Designing a nanobody against uroporphyrinogen-III C-methyltransferase

The target is a bacterial uroporphyrinogen-III C-methyltransferase.

Target sequence: MSKPVQLMRVYDAQPPFSSPTFLVDRLWPRGIAKSRLPGVVWLKDVAPGHELRRWFHANPVQWETFVGMYRAELSQHTEWRPLVALLRQPQPITLLYGSRDTERNHAMVLRDFLMEQVALSECE

Starting nanobody: QVQLQESGGGLVQAGGSLRLSCAASGITISTAILAWYRQTPGKQRERIAIILPDGRTKYVDSVKGRFTISRDDAKNTMYLQMNSLIPEDTAVYYCNLKRYTNYGEAEFWGRGTQVTVSS

Predicted complex (target, then binder):
């Protein structure tokens, strides 16, 4: 089973990183010094906007609504395009996120969105 | 156990139409990326149409305007409507399902259905 996008909580991350690794939170995670994440690229602009992030924090049971709103944000931005370009190569990437919820977090939505863009861009 | 079953293939005269179906069992298609591929002897399998969970589609130029991919998540089935068929459409047609989970990408293939377009 291939795993082109790996998701990991930033608090569980331990260098060295074997694949291109990106932190996809809007805010830098509390208690994590930058020296703990060597080579990690902080892509804060692919994360949910401040208003959506605050809204979801206040409305955590409204997962499907969040997914739709975040996908709409991603559709209006281009900051994720470098990730799609990397995923067209036979190499995995890792997305780091801060949320304690490993089953309903924005990194999962971003992963699914990226893989959809890769699938649309393939010409075979 | 996951199974994809194509149906609706057969012999058709040029200019005719066929509708292919791909019924999934053992997996729900609602979050899956679905595609149709075809293969002629001596050539590599080619993806001709793709449909995303949100309904967006893309086609290769050779079928654009003639073929329509669709999904019915309630029936767990994907379709390919093929109109204005030409002999060059003769191939084995395969359905493909990709689903991304926390454990990685899962990909499944049907066994294929033959479409033969006579002149």
């Amino acid at each position: 089973m291939s795993k082109p996008v790996q998701l990991m909580r930033v608090y569980d991350a331990q260098p060295p990183f074997s694949s291109p690794t990106f932190l996809v939170d809007r805010l830098w995670p509390r208690g994590i010094a930058k020296s703990r994440l060597p080579g990690v690229v902080w892509l804060k602009d692919v994360a949910p906007g401040h208003e959506l992030r605050r809204w979801f924090h206040a409305n955590p049971v409204q997962w499907e609504t969040f997914v739709g709103m975040y996908r709409a944000e991603l559709s209006q931005h281009t900051e994720w395009r470098p990730l799609v370009a990397l995923l067209r190569q036979p190499q995995p990437i890792t997305l780091l996120y801060g949320s304690r919820d490993t089953e309903r977090n924005h990194a999962m939505v971003l992963r699914d969105f990226l893989m959809e863009q890769v699938a649309l861009s393939e010409c075979e | 156990q996951v199974q994809l079953q194509e149906s609706g293939g057969g012999l058709v005269q040029a200019g005719g139409s066929l509708r292919l179906s791909c019924a999934a069992s053992g997996i729900t298609i609602s979050t899956a990326i679905l595609a149709w591929y075809r293969q002629t002897p001596g050539k590599q399998r080619e993806r001709i149409a793709i449909i995303l969970p949100d309904g967006r589609t893309k086609y290769v130029d050779s079928v654009k305007g003639r073929f329509t991919i669709s999904r019915d998540d309630a029936k767990n089935t994907m379709y390919l409507q093929m109109n204005s068929l030409i002999p060059e459409d003769t191939a084995v047609y395969y359905c493909n399902l990709k689903r991304y989970t926390n454990y990685g990408e899962a990909e499944f293939w049907g066994r294929g259905t033959q479409v033969t377009v006579s002149s």

None of these designs has been made or tested, so every structure and binding effect is a prediction.

What happens with L to M at position 52 and P to R at 53 in the nanobody's CDR2, plus T to Y at 101 in CDR3, numbering each chain sequentially? Result: computed binding goes down. Neither this variant nor the starting design docks convincingly, so contacts offer no explanation. The starting design remains the template, the best design so far.

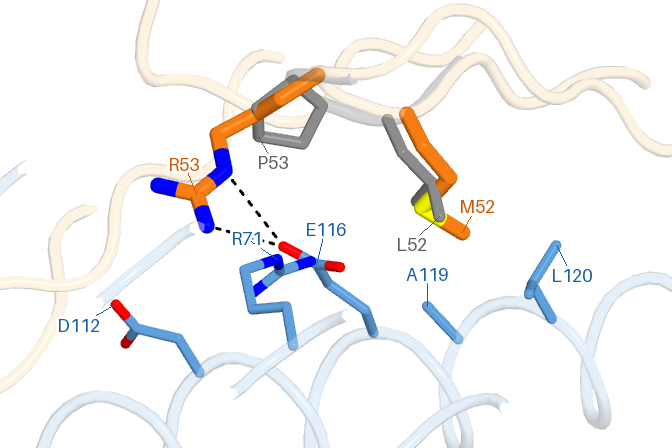
L to M at 52 and P to R at 53 near target E116 and L120, with old side chains gray, new ones orange and target residues blue. Throughout, dashed lines are the polar contacts of just the one model drawn; the text follows the consensus of the predictions, so the two can differ.

How about E to Y at position 105, in CDR3? Result: computed binding rises sharply. A credible pose appears, with Y105 resting against target P4 and M115 and its backbone hydrogen-bonding to that of target S2. An aromatic ring probably suits this nonpolar patch better than a carboxylate. This becomes the template.

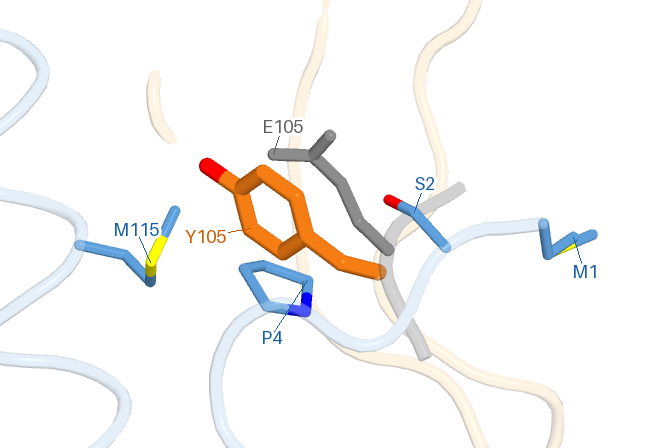
E to Y at 105, with target S2, P4 and M115.

What does Y to F at position 100 do? Result: it is predicted to weaken binding greatly. Y100 lies against target P4 and R111 and hydrogen-bonds to the backbone of V5. With F the pose becomes uncertain, suggesting that this template depends on the hydroxyl.

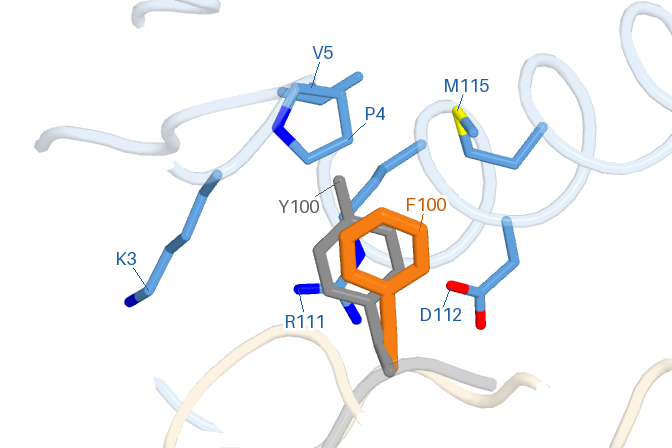
Y to F at 100, with target P4, V5 and R111.

What about I to L at position 50, in CDR2? Result: computed binding goes up. I50 touches target A119, while L50 reaches L120 too. Leucine branches farther from the backbone, which may fit this hydrophobic stretch of helix better. The template takes L50.

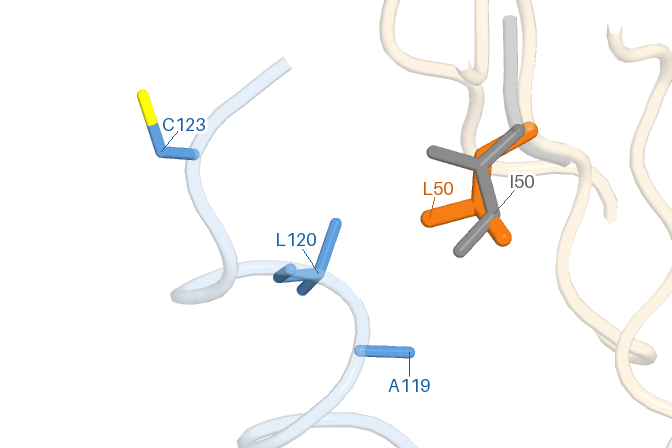
I to L at 50, with target A119 and L120.

What if L to V at position 50, L to N at 52 and K to I at 98 come together? Result: computed binding falls steeply. V50 adds target C123, N52 adds a hydrogen bond to the E116 backbone, and I98 loses a faint contact with E122. Elsewhere, nanobody K58 and Y105 lose their hydrogen bonds to target L120 and S2, and nanobody D54 nears the like-charged target E116. These shifts may outweigh the gains, but no single mutation can be blamed.

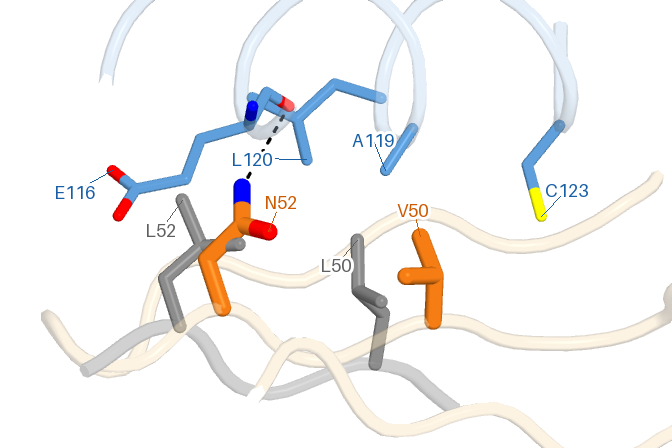
L to V at 50 and L to N at 52, with target E116, A119, L120 and C123.

How do I to V at position 33 in CDR1, K to R at 58 and Y to E at 103 fare? Result: together they are predicted to weaken binding. The shorter V33 keeps target E116 but loses M115 and A119. R58 touches target L120 and C123 but lacks lysine's hydrogen bonds to the L120 and E122 backbone, while E103 settles against M1. Either set of losses could explain the drop.

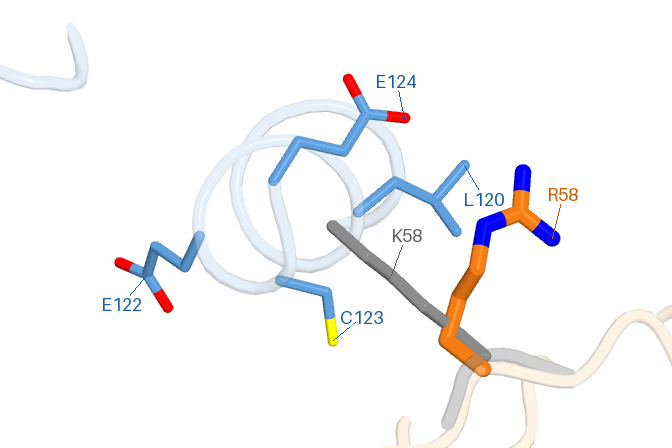
K to R at 58, with target L120, E122 and C123.

And L to Y at position 52? Result: computed binding goes far down. L52 sits against target E116 and L120, whereas tyrosine leaves no reliable pose. The ring may be too bulky for that spot on the helix.

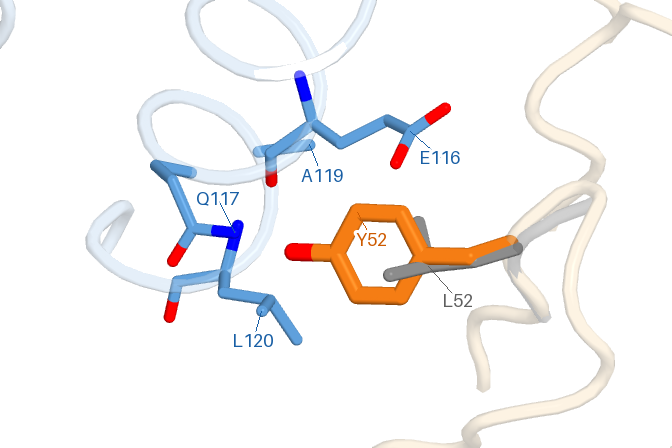
L to Y at 52, overlaid on the template's pose, with target E116 and L120.

What comes of G to D at position 104? Result: computed binding holds about steady. Glycine grazes target M1, S2 and K3, and aspartate only K3. Nanobody N102 and Y103 gain backbone hydrogen bonds to target R111 and K3, but Y105 loses its bond to S2, so the changes may cancel. The template keeps G104.

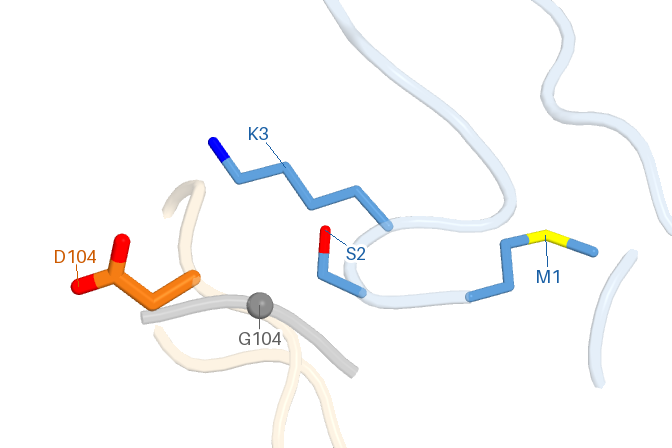
G to D at 104, with target M1, S2 and K3.

What about Y to R at position 100, Y to F at 103 and G to L at 104? Result: the trio is predicted to weaken binding severely, and no dependable pose remains. Replacing the ring at 100 with a positive charge near target R111 is a plausible cause, though the light contacts of 103 and 104 with the target's N-terminus are also at stake.

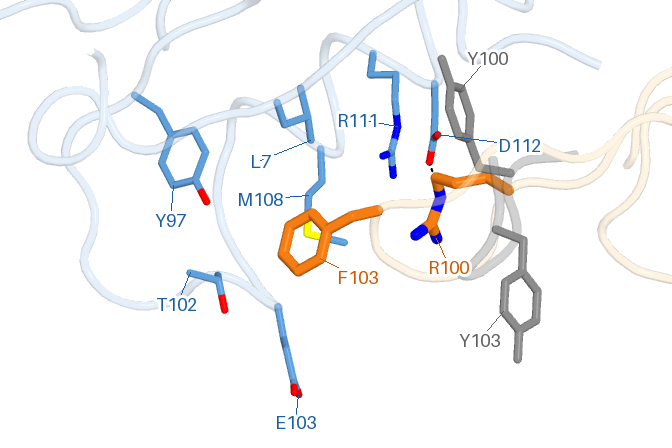
Y to R at 100 and Y to F at 103, with target residues including M108, R111 and D112.

How does Y to F at position 100 do alongside Y to E at 103 and G to D at 104? Result: computed binding goes up. F100 gives up the bond to target V5 but lies against R111 and M115. D104 forms a salt bridge with target K3, which E103 only brushes. Nanobody N102 also gains a backbone hydrogen bond to target R111, and K58 a salt bridge with E124. F100 alone is very costly and D104 alone neutral, so the benefit may depend on the combination, with acids near K3 making the hydroxyl dispensable. All three enter the template.

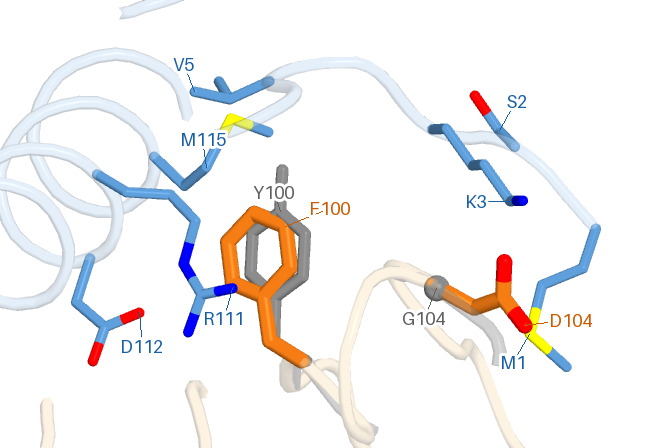
Y to F at 100 and G to D at 104, with target K3, R111 and M115.

What does Y to Q at position 105 change? Result: computed binding drops heavily. Glutamine touches target K3 and P4 and hydrogen-bonds to the V5 backbone, but loses M115 and the S2 bond. Nanobody N102 also lets go of target R111. As with the original glutamate, a flexible polar side chain seems a poor substitute for the ring.

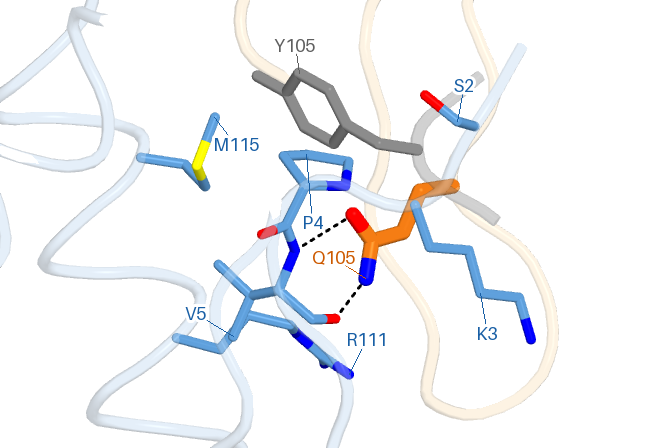
Y to Q at 105, with target S2, P4, V5 and M115.

What about P to S at position 53, N to D at 102 and E to D at 103? Result: predicted binding is essentially unchanged. S53 replaces packing on target E116 with hydrogen bonds, D102 keeps the backbone bond to R111, and D103 forms a salt bridge with R111. Nanobody D54 moves close to target E116, and that repulsion may offset the gains. The template stays.

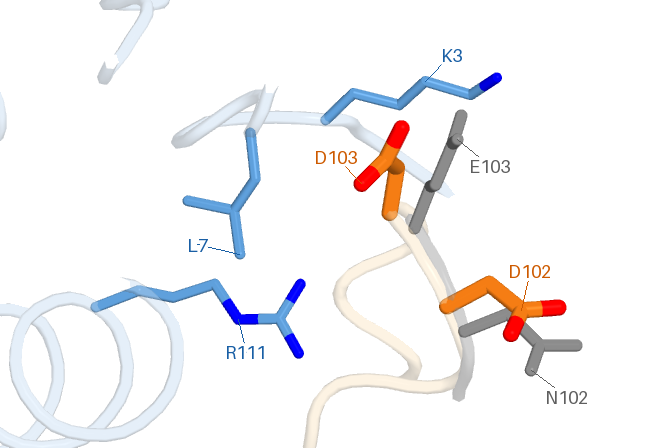
N to D at 102 and E to D at 103, with target K3, L7 and R111.

And F to H at position 100, T to D at 101 and E to D at 103? Result: computed binding goes down a long way. H100 keeps target M115 but no longer packs against R111, which D101 only skims. D103 gains a backbone bond to target K3, while Y105 loses its bond to S2. The smaller, more polar ring may matter, but it is not tested alone.

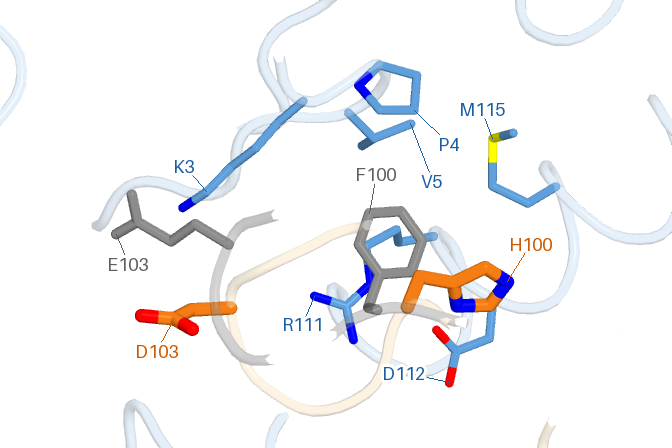
F to H at 100 and E to D at 103, with target K3, R111 and M115.

What happens with T to L at position 101? Result: it is predicted to strengthen binding. T101 just grazes target M1, L101 has no lasting target contact, and nanobody R56 comes off target L120. The contacts do not explain the gain. L101 joins the template.

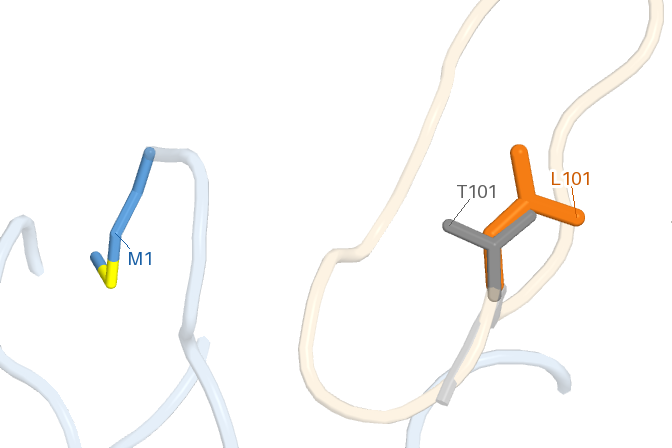
T to L at 101, with target M1.

How about L to P at position 50? Result: computed binding declines. Proline keeps target A119 and L120 and adds C123, but nanobody K58 loses its hydrogen bond to the L120 backbone, as in the variant with V50. A shorter residue here may shift how CDR2 meets the helix.

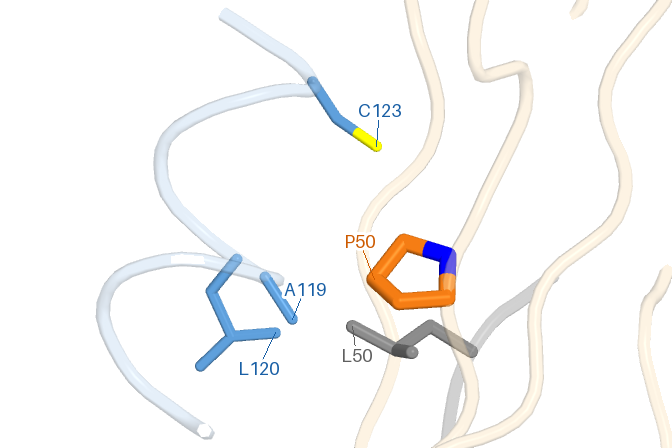
L to P at 50, with target A119, L120 and C123.

What does N to L at position 102 do? Result: computed binding barely moves. Both residues hydrogen-bond to target R111 through their own backbone, which probably explains why the side chain matters little. N102 stays.

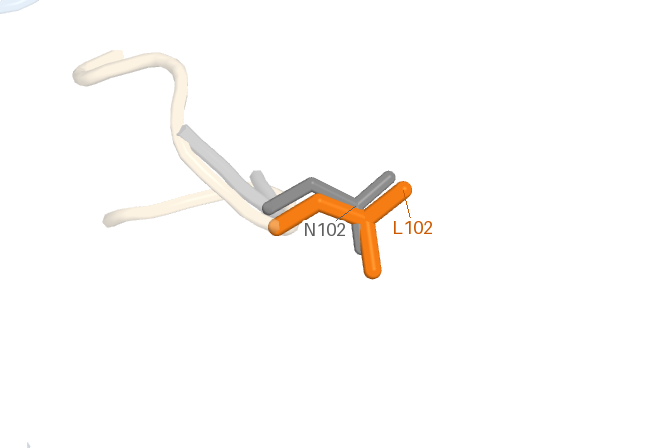
N to L at 102, with no target residue close enough to be drawn.

And L to I at position 52? Result: predicted binding stays about level. Isoleucine covers the same target E116 and L120, and nanobody I33 regains target M115. A similarly sized aliphatic residue seems to serve equally well. The template keeps L52.

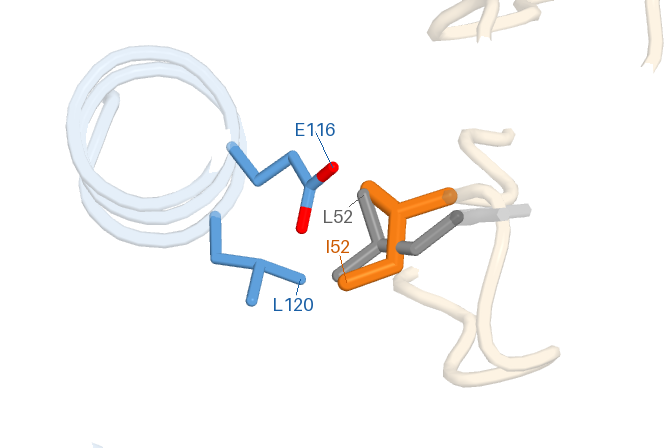
L to I at 52, with target E116 and L120.

What about K to Y at position 98, in CDR3? Result: the mutation is predicted to weaken binding greatly. K98 only skims target E122, yet the variant has no trustworthy pose. So faint a contact hardly explains this, though a positive charge may help near the target's acidic tail.

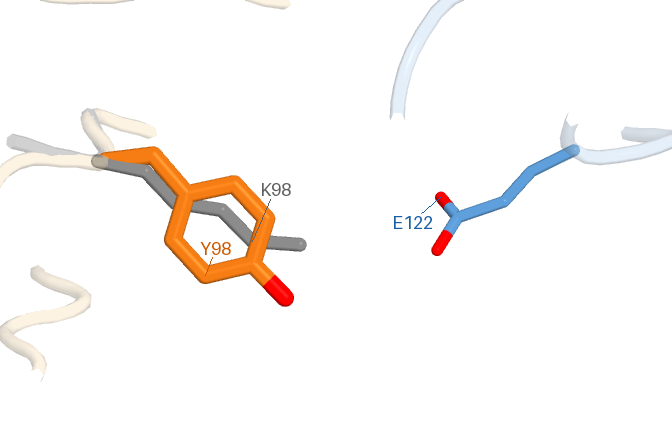
K to Y at 98, overlaid on the template's pose, with target E122.

The best design overall carries L50, F100, L101, E103, D104 and Y105. Its computed binding is far above that of the starting design, and its interface is predicted with confidence.

Final nanobody: QVQLQESGGGLVQAGGSLRLSCAASGITISTAILAWYRQTPGKQRERIALILPDGRTKYVDSVKGRFTISRDDAKNTMYLQMNSLIPEDTAVYYCNLKRFLNEDYAEFWGRGTQVTVSS

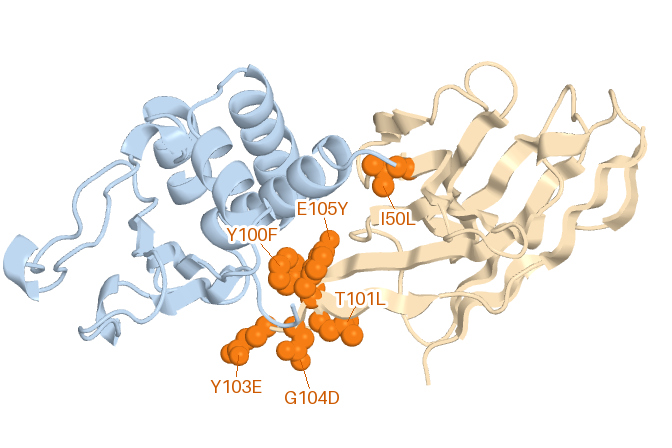
The final complex, with the target pale blue, the nanobody pale orange and side chains that differ from the start as orange spheres.

The predictions favor a binder that spans the target's N-terminus and its C-terminal helix. In CDR3, they favor aromatic rings at 100 and 105, covering target P4, R111 and M115, with backbone hydrogen bonds from 105 to S2 and from 102 to R111. F100 is favored only in company with the acidic 103 and 104 near target K3, and leucine is preferred to threonine at 101 for unclear reasons.

Along the helix, they favor medium-sized aliphatic side chains: I33, L50, and L or I at 52, which together cover target E116, A119 and L120. Nanobody K58 hydrogen-bonds to the L120 backbone, and framework R47, never varied here, binds the A119 backbone and forms a salt bridge with E122.

The predictions disfavor E or Q at 105, tyrosine at 52 or 98, and proline at 50. Variants with R or H at 100, or V at 33 or 50, also fare worse, though always alongside other mutations. Extra polar contacts bring no reliable gain in computed binding, particularly when they cost the hydrogen bond to target S2 or put an acid beside target E116.